The target was a nucleoside triphosphate pyrophosphohydrolase from Rhodobacterales.

Target sequence: MTTAQMTFNGAKLALFVGRRLLVIERDDFAHIPYPGHWDFPGGGREGQETPEACALRETREEVGLEVDVSAITWRQSYERRNGRVWFFAAHLPAQRERDIVLGDEGQGWALVTPQWYLDHPLAVPHFADYLRQYLAHADGHAGPKRICR

Starting nanobody, numbered sequentially along the chain: EVQLQASGGGFVQPGGSLRLSCAASGYTSGFKLFGWFRQAPGKEREFVSAINTGTLGATYYADSVKGRFTISRDNSKNTVYLQMNSLRAEDTATYYCAPRERGRDIFNADGYEYWGQGTQVTVSS

Computed backbone of the complex, before any changes:
Amino acid sequence: MTTAQMTFNGAKLALFVGRRLLVIERDDFAHIPYPGHWDFPGGGREGQETPEACALRETREEVGLEVDVSAITWRQSYERRNGRVWFFAAHLPAQRERDIVLGDEGQGWALVTPQWYLDHPLAVPHFADYLRQYLAHADGHAGPKRICR
Amino acid sequence: EVQLQASGGGFVQPGGSLRLSCAASGYTSGFKLFGWFRQAPGKEREFVSAINTGTLGATYYADSVKGRFTISRDNSKNTVYLQMNSLRAEDTATYYCAPRERGRDIFNADGYEYWGQGTQVTVSS
């Protein structure tokens, strides 16, 4: 029995580039969920991929960043009305900012402090909750790795 | 060809108000966001405010101006406004408006390719 065999609908990645969080501005169409909100890289499962492979594939497609699975520092799943979703955190060196290229979806991207996301009225509410859980975990287990500002 | 005309600058005492306008002409239908940046002598352009062109019309503000500046738009005139209240000496700068194409970092001047002429704002007692 492995986590790779679990059924899941999708995966998201809280991706830090240096000390800043990479977020994607959703398209602002009135008919879609969370129009114009700030989202994390990620999306729905394709084929039989693992949750990690899903999050990393979507990250490459959406923001052009190749992220090795070894960069993932936190793994959590949540049961949603439409199925299980995974939420990961990963950290890249600050110079990887130069590699960011927005893909076919979304209006743009930004590098922000975690607190900016948590305070923003257009943050996706449940992703803000998941981010808070990661930050609380990281603070408790890795004092020098505190994510502030 | 896109043309951007920023106007409304001037001299004002501390605590005063000014309203900047940015009128866009030419082909503008592809731009998703308009931003205001400012540049004081010897400094880099810094983000001030931005507004999306979409249904929600989301607005963004630099911390240094939040609560004092208000961005708005009139899509029928292709015009963006920046109402600046409670002005301070440190707000003295040339103010530029710029549209952003899809995909660029909205808070960084490097994400903007088209810049019009700026309008000077001078706040002094």

All structures and outcomes described here were computed, and none was measured experimentally.

## Round 1: K32L + R104N

With K32L + R104N, predicted affinity was far lower, and the starting design remained the incumbent. The binder's Lys32 (CDR1) had only grazed target Gln107, and its Arg104 (CDR3) had grazed target Gly108 and Trp109. The variant could not be placed reliably on the target. Such marginal contacts did not explain the loss, and neither substitution could be singled out.

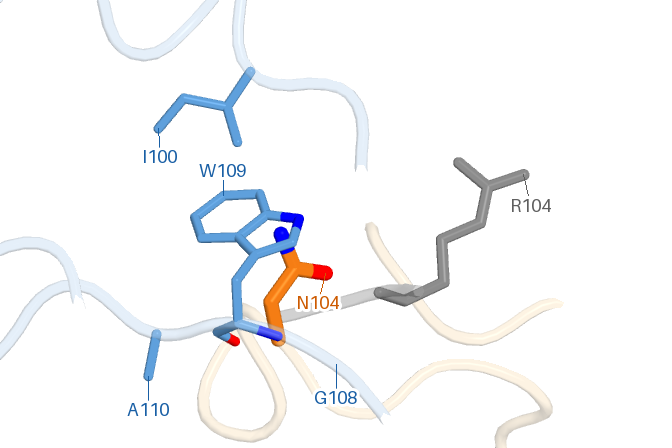
R104N, laid onto the earlier design's pose near target Gly108 and Trp109, with the old side chain gray, the new one orange and target residues blue. The close-ups each come from a single predicted structure, whose polar contacts are dashed; the discussion ignores those that don't recur across predictions.

## Round 2: G54R

G54R had a large negative predicted effect and was discarded. The binder's Gly54, in CDR2, had lain at the edge of target Asp28. Arginine might in principle pair with that carboxylate, but no dependable binding pose emerged. The loop may have needed the small size or backbone freedom of glycine.

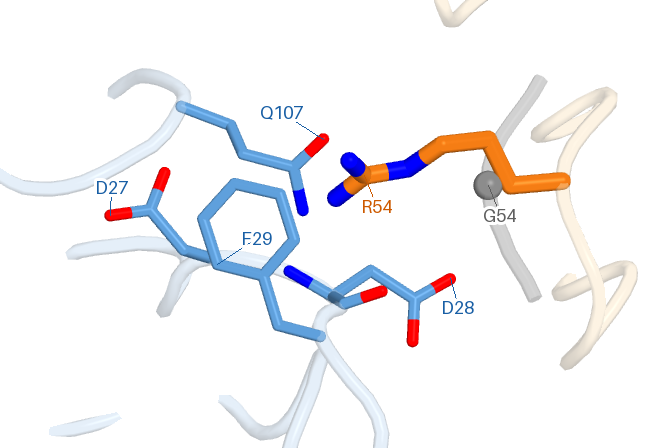
G54R beside target Asp27, Asp28, Phe29 and Gln107.

## Round 3: D105P

The D105P variant was far superior by the score and became the incumbent. In CDR3, the binder's Asp105 had packed against target Trp109 while holding its negative charge near target Glu97. Proline kept the packing and removed the like-charge pairing, and it may also have stiffened the loop in a useful shape. Nearby, binder Arg102 gained a salt bridge to target Asp27, giving up its packing on target Leu102 and its hydrogen bonds to the backbone of target Gly103 and Asp104.

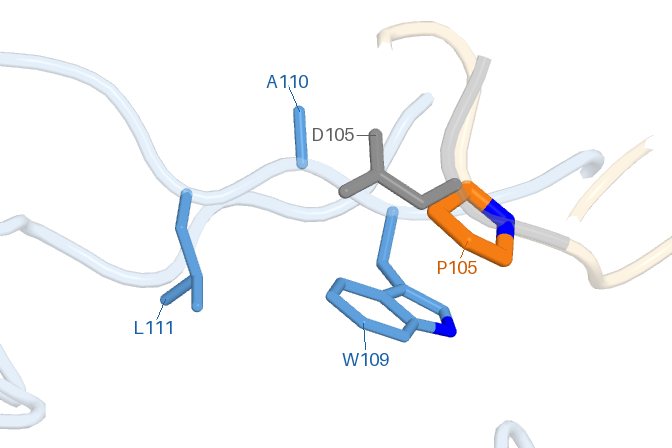
D105P with target Trp109, Ala110 and Leu111.

## Round 4: G54I

Predicted affinity was much lower with G54I, which was not kept. Isoleucine packed against target Asp28, but binder Leu56 lost its contact with target Gly36, and binder Arg100 lost its hydrogen bond to the backbone of target Gln107. Since a charged and a hydrophobic replacement had both fared badly, the likely problem was bulk or the loss of glycine's flexibility.

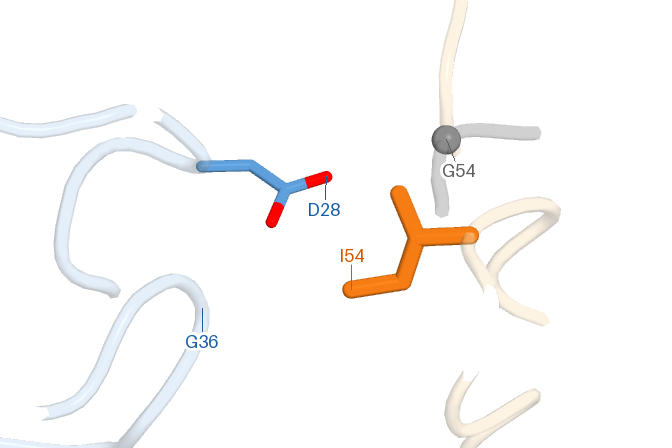
G54I near target Asp28 and Gly36.

## Round 5: L56T

The predicted effect of L56T was positive, and the substitution was carried forward. The binder's Leu56, in CDR2, had rested against target Gly36 and Leu122. Threonine retained only the Leu122 contact, while the adjacent binder Thr55 gained a hydrogen bond to target Asp28. A smaller, more polar residue plausibly let the loop settle against this acidic edge of the site.

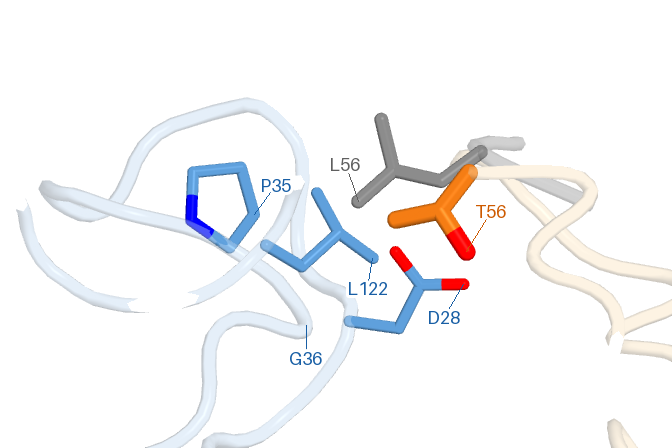
L56T among target Asp28, Pro35, Gly36 and Leu122.

## Round 6: K32N + I106L

K32N + I106L gave a higher predicted affinity, and both substitutions entered the incumbent. Where the binder's Lys32 had merely brushed target Asp28 and Gln107, asparagine formed a hydrogen bond to Gln107. In CDR3, Leu106 preserved isoleucine's packing on target Trp38 and its backbone hydrogen bond with target Trp109.

Binder Phe107 gained packing on target Val112, although binder Thr55 lost its hydrogen bond to target Asp28 and binder Thr56 left target Leu122. The benefit could have come from the new polar contact, a better hydrophobic fit, or both.

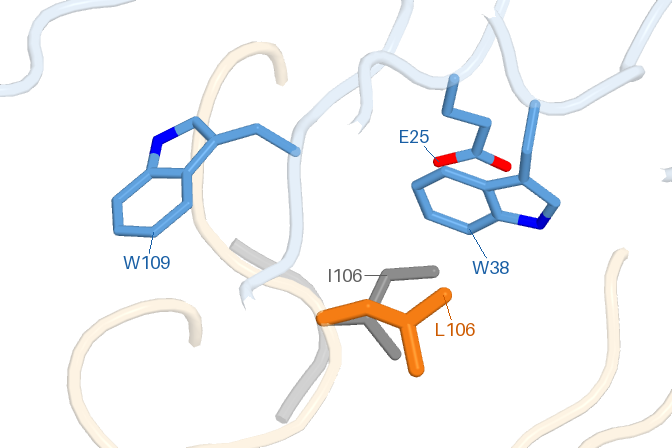
I106L with target Glu25, Trp38 and Trp109.

## Round 7: P105Y

By the score, P105Y was markedly inferior, so proline stayed. Tyrosine extended the packing at this binder position from target Trp109 to Ala110 and Leu111, yet binder Phe107 lost its contact with target Val112. The larger ring may have displaced CDR3, or the loop may have missed proline's constraint. Both aspartate and tyrosine had now ranked well below proline, which suggested that removing the charge was not enough.

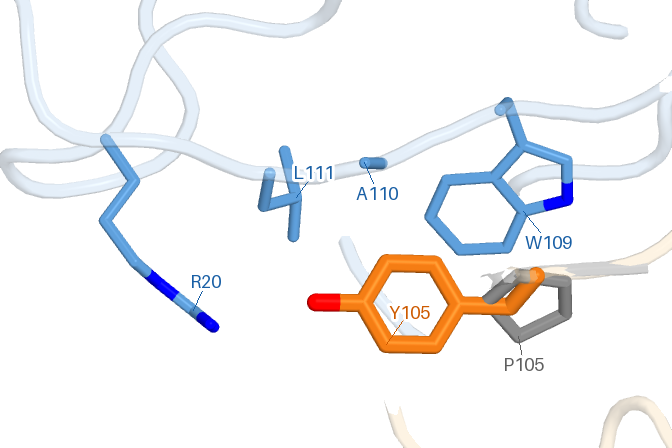
P105Y near target Arg20, Trp109, Ala110 and Leu111.

## Round 8: T56S + E101R

T56S + E101R left predicted affinity essentially unchanged and was not adopted. The binder's Ser56 kept threonine's backbone hydrogen bond to target Asp28 and replaced packing on that residue with a side-chain hydrogen bond, possibly an even exchange. In CDR3, Glu101 had only skimmed target Gln107, and Arg101 made no persistent contact.

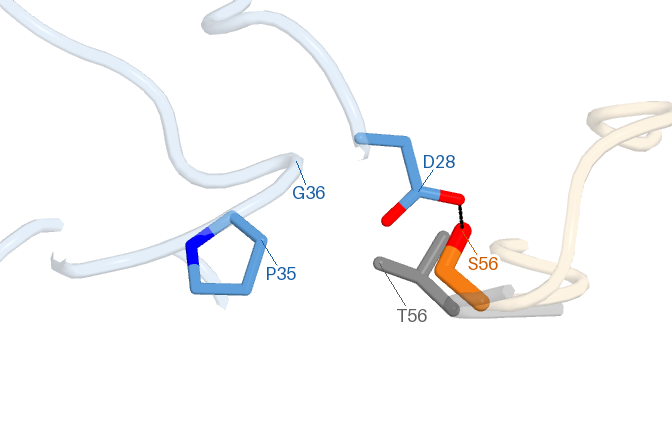
T56S with target Asp28, Pro35 and Gly36.

## Round 9: F107S

For F107S the predicted effect was strongly negative, and the incumbent stood. The binder's Phe107, in CDR3, had covered a hydrophobic patch formed by target Ala110, Val112 and Trp116. Serine, small and polar, made no lasting contact with the target. Binder Thr55 regained its hydrogen bond to target Asp28 and binder Thr56 its packing on target Leu122, but these apparently could not compensate for the missing ring.

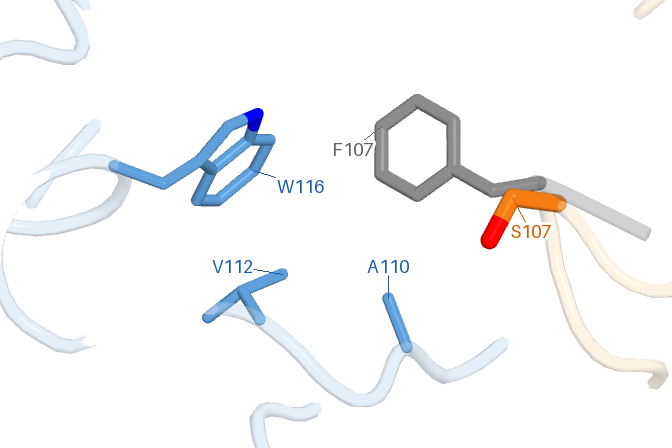
F107S facing target Ala110, Val112 and Trp116.

## Round 10: N32S + N108Y

The N32S + N108Y variant was comparable by the score and was set aside. The binder's Ser32 hydrogen-bonded to target Gln107 as asparagine had, suggesting that either small polar group could serve. In CDR3, Asn108 had been in marginal contact with target Glu97, and tyrosine added only an equally faint contact with target Leu111. Binder Thr56 gained packing on target Leu122, while binder Phe107 lost it on target Val112.

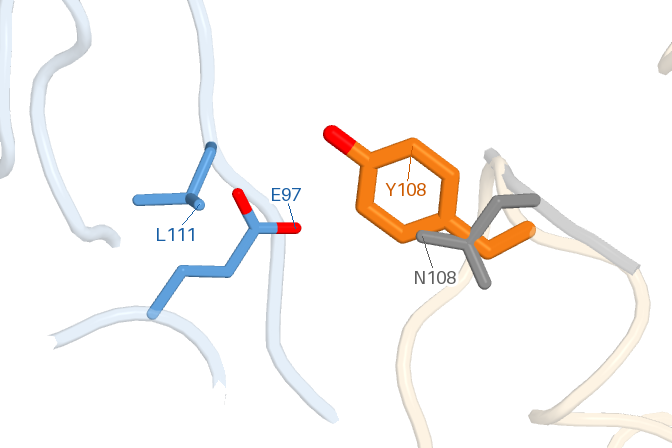
N108Y near target Glu97 and Leu111.

## Round 11: R102G

Predicted affinity was far lower after R102G, so arginine was retained. The binder's Arg102 had hydrogen-bonded to the backbone of target Gly106, in a loop bearing the acidic Asp104 and Glu105, whereas glycine only grazed target Gln107. Binder Asn32 shifted its hydrogen bond to the backbone of that glutamine, and binder Asn52 and Thr56 gained hydrogen bonds to target Glu25 and Asp28, respectively. These gains were probably outweighed by the loss of a long, positive side chain beside an acidic surface, and perhaps by a looser CDR3.

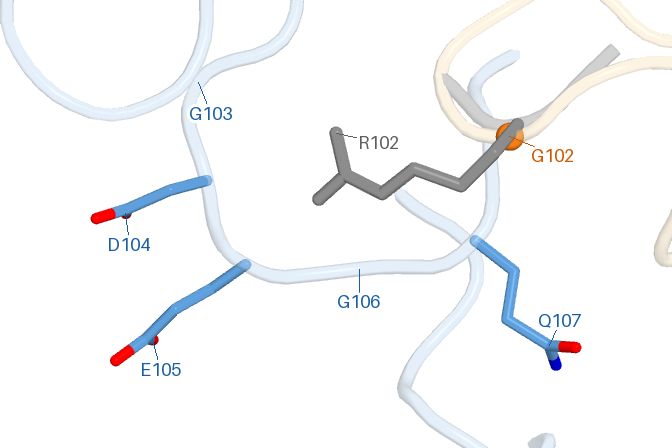
R102G beside the target segment from Gly103 to Gln107.

## Round 12: E101R

On its own, E101R had a neutral predicted effect and was not carried forward. Glutamate and arginine both lay at the fringe of target Gln107, and the only gain was a hydrogen bond from binder Asn52 to target Glu25. Charge at binder position 101 therefore seemed to matter little. This also suggested that T56S had been close to neutral in round 8.

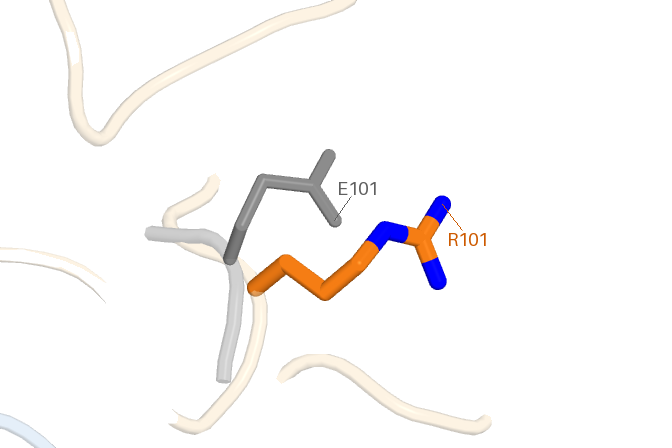
E101R, with no target residue close enough to be drawn.

## Round 13: G57P + E101P

G57P + E101P proved superior by the score and became the incumbent. Neither proline made a substantial contact. In the binder's CDR2, Pro57 brushed target Leu122 where glycine had made no stable contact, and in CDR3, Pro101 grazed target Gln107 as glutamate had.

The larger changes lay elsewhere. Binder Thr56 now packed on target Pro35 and hydrogen-bonded to its backbone, and binder Asn52 gained a hydrogen bond to target Glu25, although binder Asn32 lost its bond to target Gln107. Proline restricts the backbone, so one or both substitutions may have held the loops in a better conformation, but their contributions could not be separated.

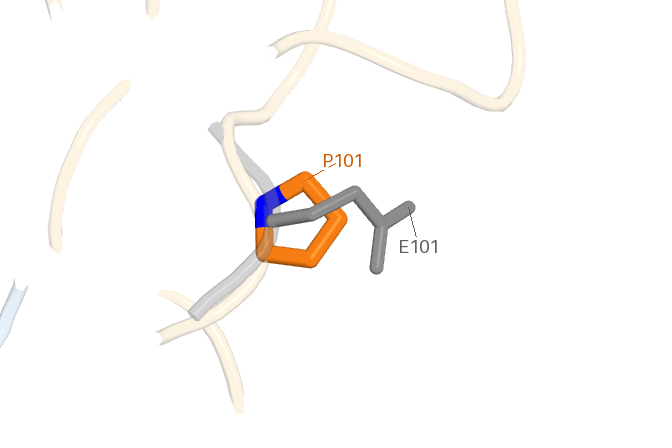
E101P, with no target residue near enough to appear.

## Round 14: R100L + P105L

The predicted effect of R100L + P105L was sharply negative, and the pair was dropped. In the binder's CDR3, Arg100 had formed a salt bridge with target Glu25, and Pro105 had packed on target Trp109. No credible pose was found for the variant. Leucine can neither pair with a carboxylate nor constrain a backbone as proline does, so either substitution could have been responsible.

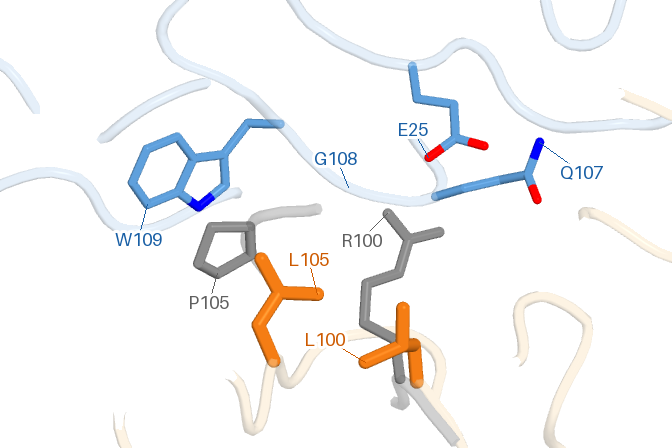
R100L + P105L, laid onto the earlier design's pose near target Glu25, Gln107, Gly108 and Trp109.

## Round 15: R104T + L106V

R104T + L106V resulted in much lower predicted affinity and was not kept. Both binder positions retained their backbone hydrogen bonds with target Trp109, and Val106 still packed on target Trp38. Binder Asn52 lost a hydrogen bond to target Gln107, while binder Asn32 gained one. These modest changes did not account for the size of the loss. The shorter valine may have fitted Trp38 less closely, or Arg104, also replaced in round 1, may have mattered more than its contacts implied.

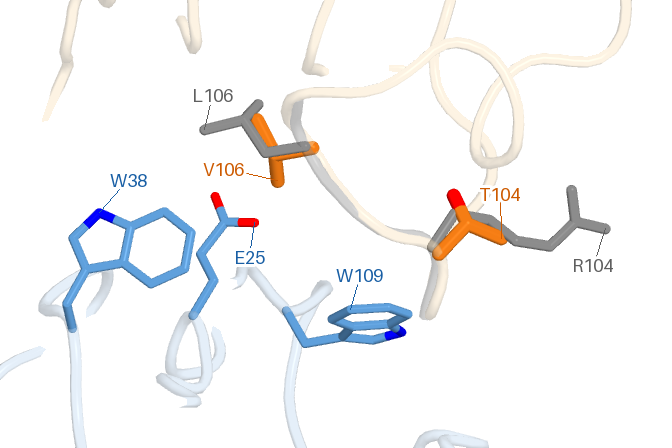
R104T + L106V with target Glu25, Trp38 and Trp109.

## Round 16: T55S

T55S was about equal by the score, and threonine stayed. In CDR2, the binder's Thr55 had packed on target Asp28 and hydrogen-bonded to it through both its backbone and its hydroxyl. Serine kept only the bond made by its backbone, which suggested that the threonine side chain contributed little.

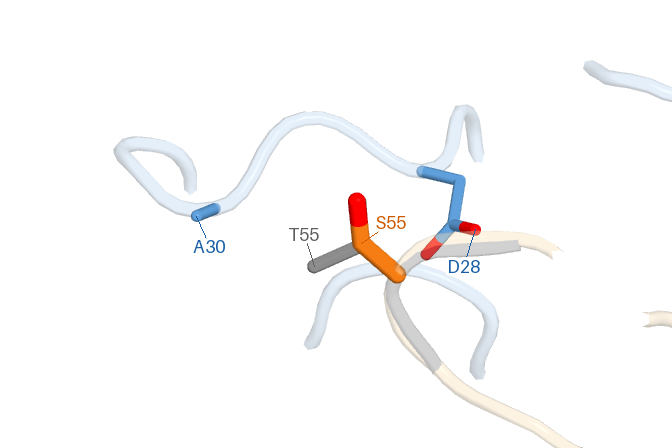
T55S near target Asp28 and Ala30.

## Round 17: N52R

With N52R, predicted affinity was much the same, and the incumbent was retained. The binder's Asn52, in CDR2, had hydrogen-bonded to target Glu25 and Gln107. Arginine formed a salt bridge with Glu25, packed on it and on target Gly36, and hydrogen-bonded to the Gly36 backbone, while binder Asn32 took over the bond to Gln107. The new charge pair may have added little because binder Arg100 already engaged the same glutamate.

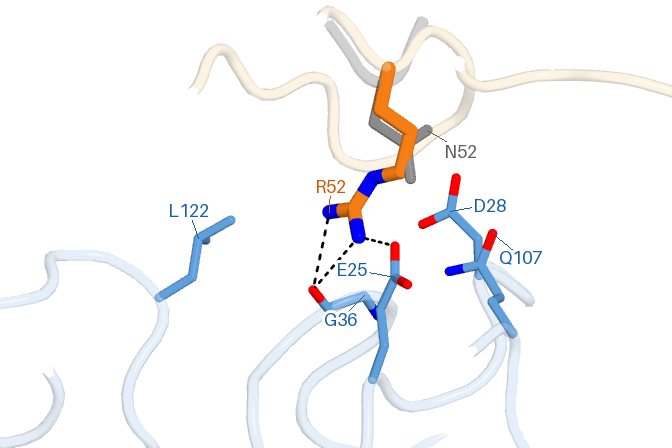
N52R among target Glu25, Asp28, Gly36, Gln107 and Leu122.

## Round 18: F107Y

The predicted effect of F107Y was negligible, so phenylalanine remained. The binder's Tyr107 still packed on target Ala110, but it exchanged packing on target Val112 and Trp116 for a hydrogen bond to Trp116. Set against the result with serine, this implied that the patch needed a large, ring-like side chain and could tolerate an added hydroxyl.

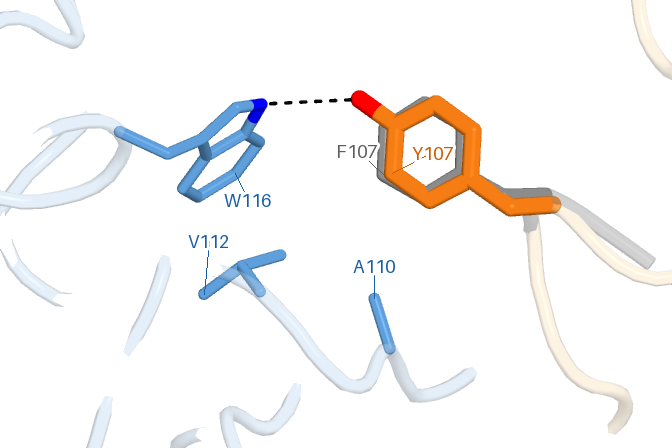
F107Y facing target Ala110, Val112 and Trp116.

## The final design

The best design overall was the incumbent from round 13, carrying K32N + L56T + G57P + E101P + D105P + I106L. Its interface was modelled with confidence, and its predicted affinity was far higher than that of the starting nanobody.

Final sequence: EVQLQASGGGFVQPGGSLRLSCAASGYTSGFNLFGWFRQAPGKEREFVSAINTGTTPATYYADSVKGRFTISRDNSKNTVYLQMNSLRAEDTATYYCAPRPRGRPLFNADGYEYWGQGTQVTVSS

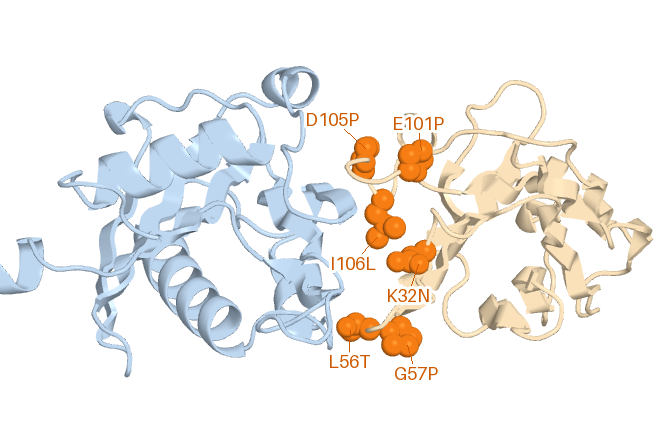
The whole final complex, with the target pale blue, the binder pale orange and the side chains that differ from the start shown as orange spheres.

## What the target wanted from a binder

The predictions favored a CDR3 that paired through its backbone with the target strand, with binder Gly103 bonding to target Gln107 and binder Arg104 and Leu106 to target Trp109. Around this pairing they favored proline at binder position 105 against target Trp109, leucine at 106 against target Trp38, and phenylalanine or tyrosine at 107 on the patch around target Ala110 and Trp116. The binder's framework Tyr60, never varied, packed on target Trp38, Trp116 and His120.

The acidic part of the site was met by binder Arg100 at target Glu25 and binder Arg102 at target Asp27, though only Arg102 was tested alone. In CDR2, the predictions favored glycine at 54, accepted threonine or serine at 55 and 56 beside target Asp28, and allowed asparagine or arginine at 52. Prolines at binder positions 57 and 101 were favorable as a pair, and a small polar residue appeared to suit position 32.

Disfavored were bulk at binder position 54, aspartate or tyrosine at 105, and removal of the large side chains at 102 and 107. Replacing Arg100 or Arg104, or shortening Leu106, also appeared risky, although each was tried only alongside another substitution.